# Fitting an antibody to a Geodermatophilaceae monooxygenase

An arginine stands in a loop just past the end of a helix, on a surface where charged residues mingle with small hydrophobic ones. This site belongs to the target, an antibiotic biosynthesis monooxygenase from Geodermatophilaceae, or possibly one domain of it. All structures and binding outcomes here come from prediction, not measurement.

Target sequence: PTATPTATPTATPTATPTAAAEPVTVTAARVVRPERRGAFERWAEEILAVAAAFPGNLGATLLHPGEGSSEYHLVYRFADEASLAAWEASPQRRSALEQLRGMVDEERFVRVAGLDSFSPVRRSRARAGG

Starting antibody Fv: VH: DVQLQESGPSLVKPSQTLSLTCSVTGDLVSLGYWSWIRKFPGNRLEYMGYVRPKGETYYNPSLKSRISITRDTSKNQYYLDLNSVTTEDTATYYCANGPLSYWGQGTLVTVSA VL: DIVLTQSPATLSVTPGNSVSLSCRASQSVDMVLHWYQQKSHESPRLLIKYAFLRDSGIPSRFRGRGRGTRFRLSINSVETEDFGMYFCQQNAEKPKTFGGGTKLEIK

That arginine is Arg101. Numbering runs sequentially along each chain. Antibody residues are marked heavy or light, and all others are the target's. Each design modifies the baseline, the best sequence so far.

## Design 1

Heavy Gly32 grazes Arg36, heavy Tyr50 grazes Glu98, and light Ser56 has no lasting contact. What follows from heavy G32R, heavy Y50F and light S56Q?

The combination is computed to be strongly unfavorable, with no reliable binding pose. An arginine near Arg36 could bring crowding and repulsion, but no substitution can be singled out.

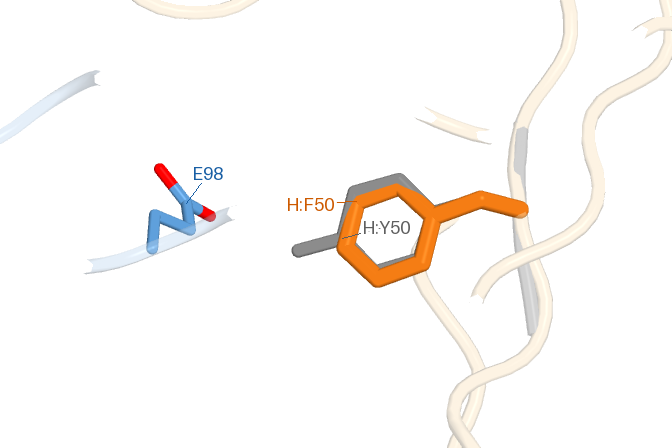
Heavy Y50F overlaid on the baseline pose near Glu98, with the old side chain gray, the new one orange and target residues blue. Only one of the repeated predictions is pictured each time, with dashes for its possible hydrogen bonds; the text follows the consensus of the predictions, so the two can differ.

## Design 2

Heavy Pro99 rests against Gln99, and light Lys94 forms a salt bridge with Glu98. What do heavy P99S and light K94E do?

The pair is computed to be neutral, so the baseline stands. Serine keeps the Gln99 contact, while glutamate makes no lasting one. The lost salt bridge appears dispensable, unless serine compensates.

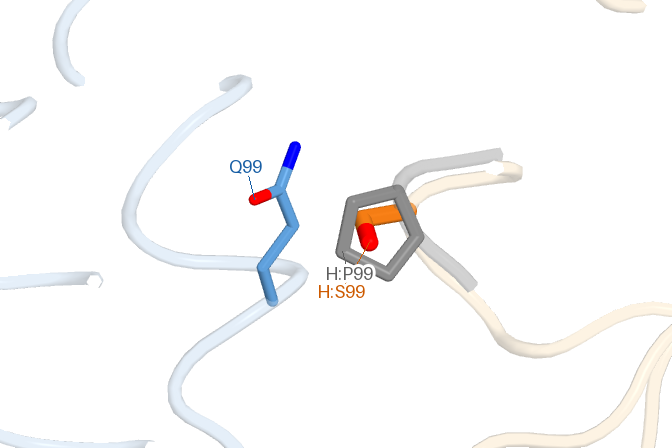
Heavy P99S beside Gln99.

## Design 3

Heavy Leu31 lies against Arg33, Glu35 and Arg36, heavy Pro99 against Gln99, and light Asp30 against Pro91. How do heavy L31T, heavy P99Y and light D30R fare?

They are computed to be very unfavorable, and no dependable pose emerges. Tyrosine may be too bulky where proline and serine fit, though either other substitution could be responsible.

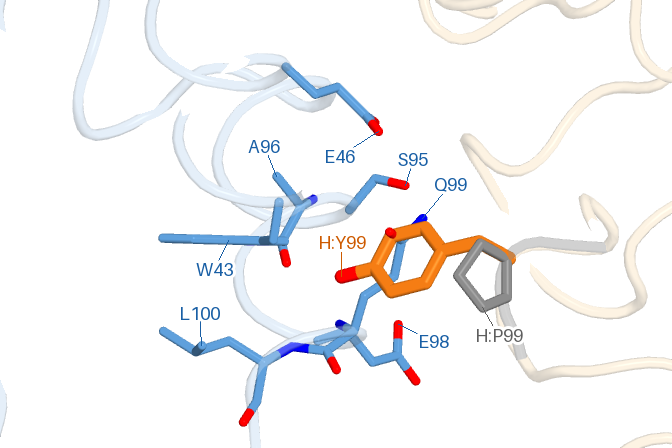
Heavy P99Y overlaid on the baseline pose, with target residues including Glu46, Ser95 and Gln99.

## Design 4

Heavy Asp27 pairs with Arg36, light Asp30 touches Pro91, and light Leu53 covers Glu46 and Ala49. What comes of heavy D27F, light D30N and light L53R?

This set is computed to be highly unfavorable, leaving the complex uncertain. Phenylalanine cannot keep the salt bridge, and arginine may suit the alanine surface poorly.

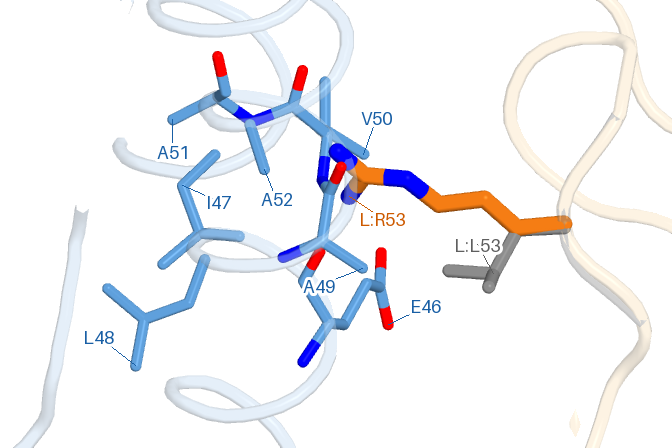
Light L53R overlaid on the baseline pose beside target residues Glu46 through Ala52.

## Design 5

Heavy Asp27 bridges to Arg36, heavy Tyr50 skims Glu98, and light Leu53 meets Glu46 and Ala49. What about heavy D27Y, heavy Y50F and light L53T?

Again the result is computed to be strongly unfavorable, without a trustworthy pose. Designs 4 and 5 both replace heavy Asp27 and light Leu53, suggesting that at least one matters.

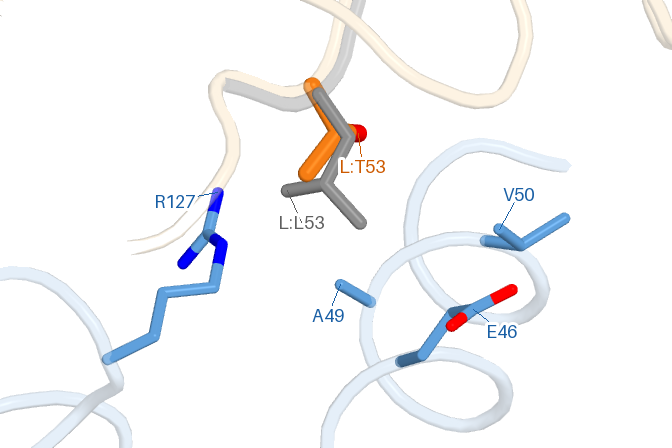
Light L53T overlaid on the baseline pose near Glu46, Ala49 and Val50.

## Design 6

Light Val32 nestles against Pro91 and Gln92, while light Ala92 brushes Arg94. What is the effect of light V32M and light A92Y?

Together they are computed to be very unfavorable, and the antibody has no convincing placement. Both side chains grow, so one or both may crowd the helix.

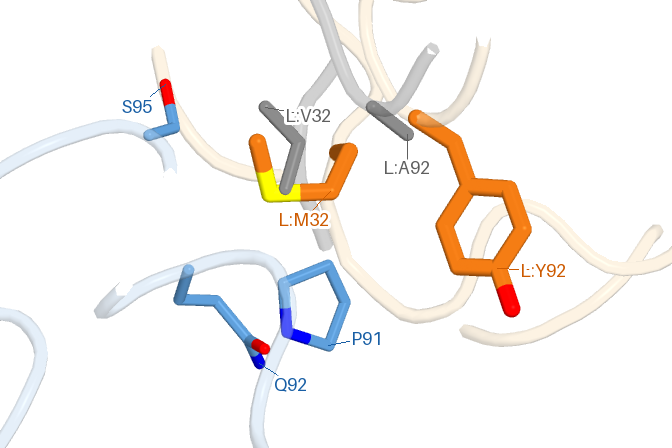
Light V32M and A92Y with Pro91, Gln92 and Ser95.

## Design 7

Heavy Gly32, in CDR-H1, only grazes Arg36. What does heavy G32A do alone?

It is computed to be favorable and joins the baseline. Alanine still only grazes Arg36, but heavy Arg52 now lies against Arg101 and light Arg67 against Pro55. The local contact does not explain the gain. Perhaps a methyl group steadies the loop without demanding the room an arginine would.

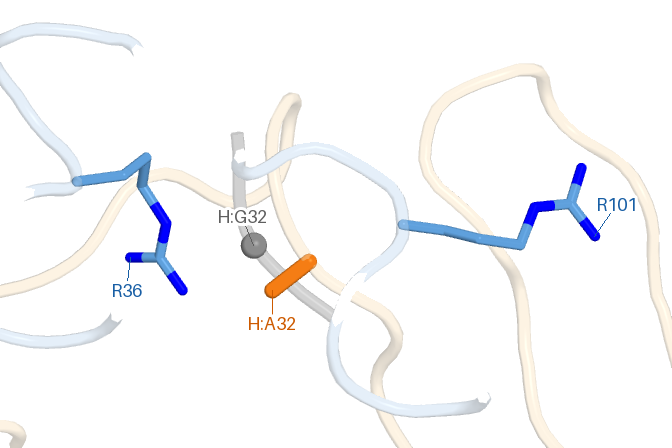
Heavy G32A with Arg36 and Arg101.

## Design 8

Heavy Lys54, in CDR-H2, has no persistent target contact. How does heavy K54D compare?

The charge reversal is computed to be neutral and is not kept. Aspartate just reaches Arg101, and heavy Pro53 gains contact there, but heavy Glu56 loses its salt bridge to that arginine. The Glu98 backbone swaps hydrogen-bond partners, from heavy Arg52 to heavy Tyr33. Gains and losses plausibly cancel.

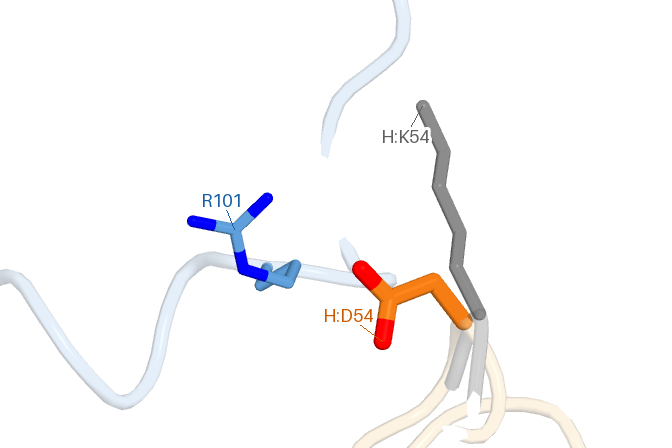
Heavy K54D near Arg101.

## Design 9

Light Tyr50, in CDR-L2, lies across Glu46, Val50 and Gln92. What happens with light Y50Q?

The substitution is computed to be unfavorable. Glutamine keeps Val50 and Gln92 and hydrogen-bonds to the latter's backbone, but loses Glu46. Elsewhere, light Asn91 and Lys96 gain polar contacts with Glu98, while heavy Glu56 loses Arg101. A broad ring probably spans these helices better than a slender amide.

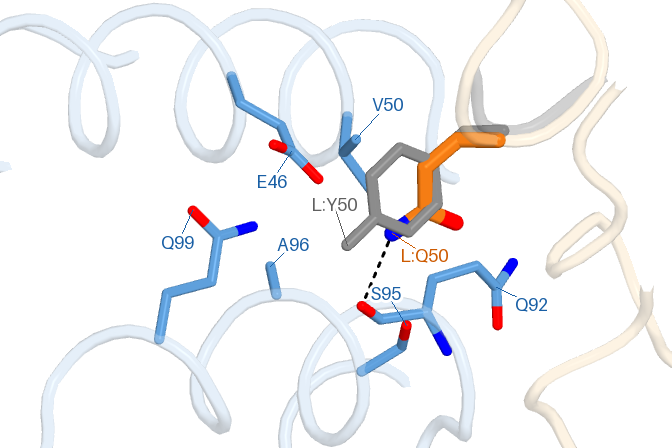
Light Y50Q among target residues including Glu46, Val50 and Gln92.

## Design 10

Heavy Leu31 contacts Arg33, Glu35 and Arg36, heavy Tyr50 skims Glu98, and light Asn91 hydrogen-bonds to Ser95. Where do heavy L31F, heavy Y50H and light N91G lead?

The trio is computed to be about neutral, leaving the baseline unchanged. Phenylalanine keeps only Arg33, histidine loses touch with the target, and glycine merely brushes Ser95. These positions seem tolerant, although opposing effects could be hidden.

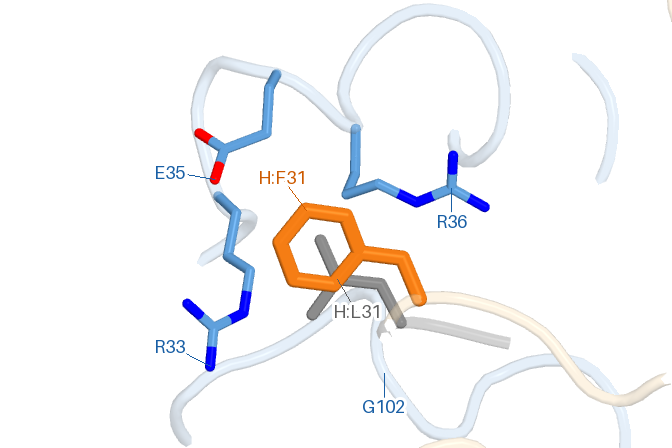
Heavy L31F with Arg33, Glu35, Arg36 and Gly102.

## Design 11

Heavy Arg52 hydrogen-bonds to the Glu98 backbone and lies against the like-charged Arg101, while heavy Lys54 has no stable partner. What do heavy R52D and K54D do together?

The pair is computed to be favorable and is carried forward. Both aspartates form salt bridges with Arg101, and heavy Glu56 gives up its own. Heavy Tyr33 takes over the backbone bond, and light Tyr50 gains a hydrogen bond to Glu46. Since K54D alone is neutral, replacing repulsion with attraction at heavy 52 is probably decisive, though it may need the second aspartate.

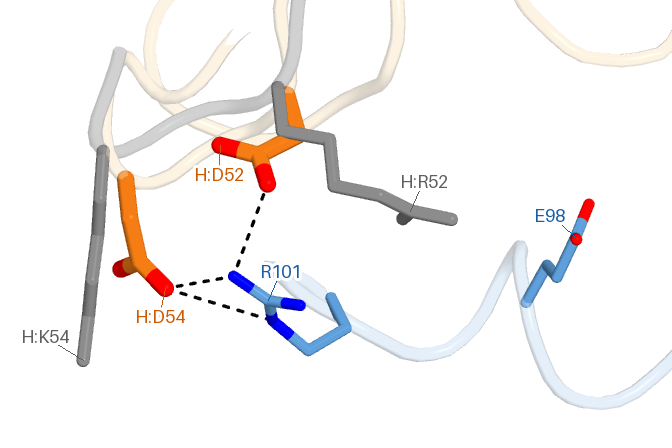
Heavy R52D and K54D with Glu98 and Arg101.

## Design 12

Light Tyr50 now contacts Glu46, Val50 and Gln92, hydrogen-bonding to Glu46 and the Ala96 backbone. How does light Y50T fare?

It is computed to be strongly unfavorable. Threonine retains only Val50. As with glutamine, the smaller side chain apparently cannot cover the gap between the helices.

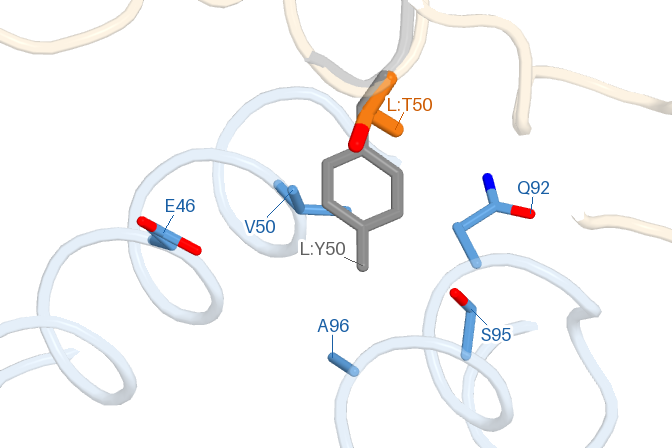
Light Y50T with target residues including Glu46, Val50 and Ala96.

## Design 13

Heavy Leu31 touches Arg33 and Arg36, heavy Asp54 pairs with Arg101, and light Tyr50 links Glu46, Val50, Gln92 and Ala96. What results from heavy L31W, heavy D54Q and light Y50Q?

The set is computed to be highly unfavorable. Tryptophan meets Glu35 and Arg36, while heavy Leu28 loses Glu35. Heavy Gln54 offers Arg101 a hydrogen bond in place of a salt bridge, and light Gln50 again misses Glu46. Y50Q probably contributes, given design 9, but the others may add to the cost.

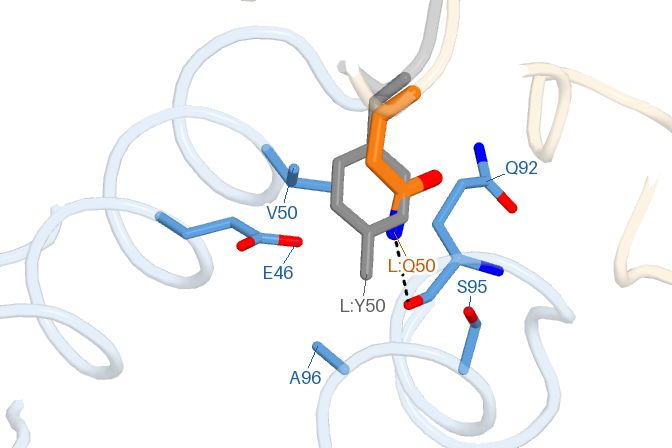
Light Y50Q with target residues including Glu46, Gln92 and Ala96.

## Design 14

Heavy Ser30 and Gly98 have no lasting contacts, while heavy Tyr33 lies against Glu98 and Arg101 and hydrogen-bonds to the Glu98 backbone. What do heavy S30R, Y33S and G98L bring?

The combination is computed to be favorable and becomes the baseline. Heavy Arg30 forms a salt bridge with Glu35, despite the nearby positive charge of Arg33. Heavy Ser33 loses contact, and heavy Leu98 settles against Glu98, perhaps using space the tyrosine vacates. Individual contributions remain unresolved.

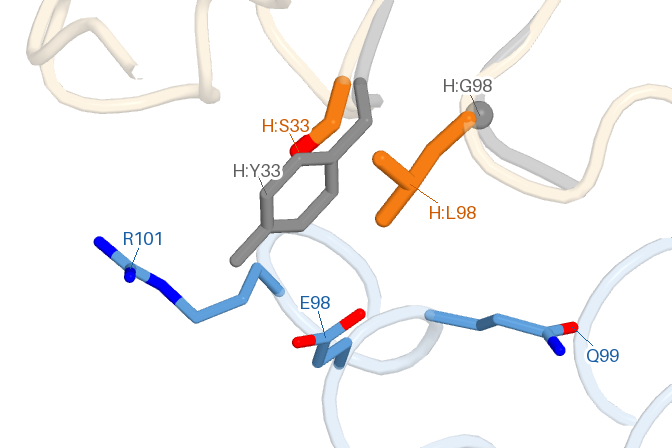
Heavy Y33S and G98L with Glu98, Gln99 and Arg101.

## What the target wants

Design 14 is the best overall, computed to be far more favorable than the start, with a confidently predicted interface. It carries heavy S30R, G32A, Y33S, R52D, K54D and G98L.

Final sequence: VH: DVQLQESGPSLVKPSQTLSLTCSVTGDLVRLASWSWIRKFPGNRLEYMGYVDPDGETYYNPSLKSRISITRDTSKNQYYLDLNSVTTEDTATYYCANLPLSYWGQGTLVTVSA VL: DIVLTQSPATLSVTPGNSVSLSCRASQSVDMVLHWYQQKSHESPRLLIKYAFLRDSGIPSRFRGRGRGTRFRLSINSVETEDFGMYFCQQNAEKPKTFGGGTKLEIK

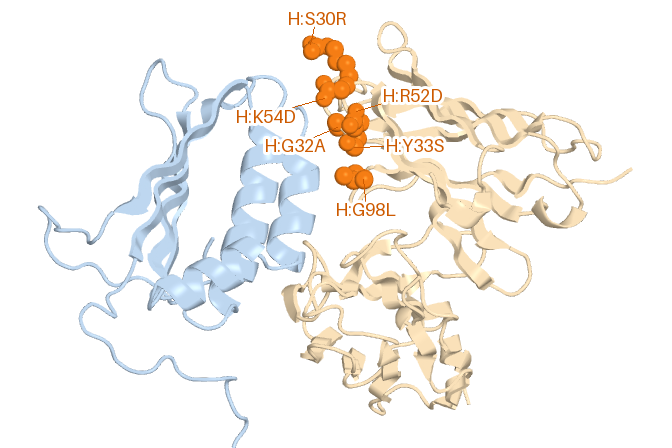
The final complex, with the target pale blue, the antibody pale orange and substituted side chains as orange spheres.

The predictions favor aspartates at heavy 52 and 54 around Arg101, tyrosine at light 50 across Glu46, Val50 and Gln92, and a small alanine at heavy 32. As a group, they also favor arginine at heavy 30 for Glu35, serine at heavy 33 and leucine at heavy 98 against Glu98.

On less direct evidence, they support keeping heavy Asp27 for Arg36, light Leu53 against Ala49, and compact residues at light 32, light 92 and heavy 99. Light Lys49 pairs with Glu46 but is untested. The main things to avoid are positive charge at heavy 52, a smaller side chain at light 50, and probably added bulk against the helix running from Pro91 to Gln99.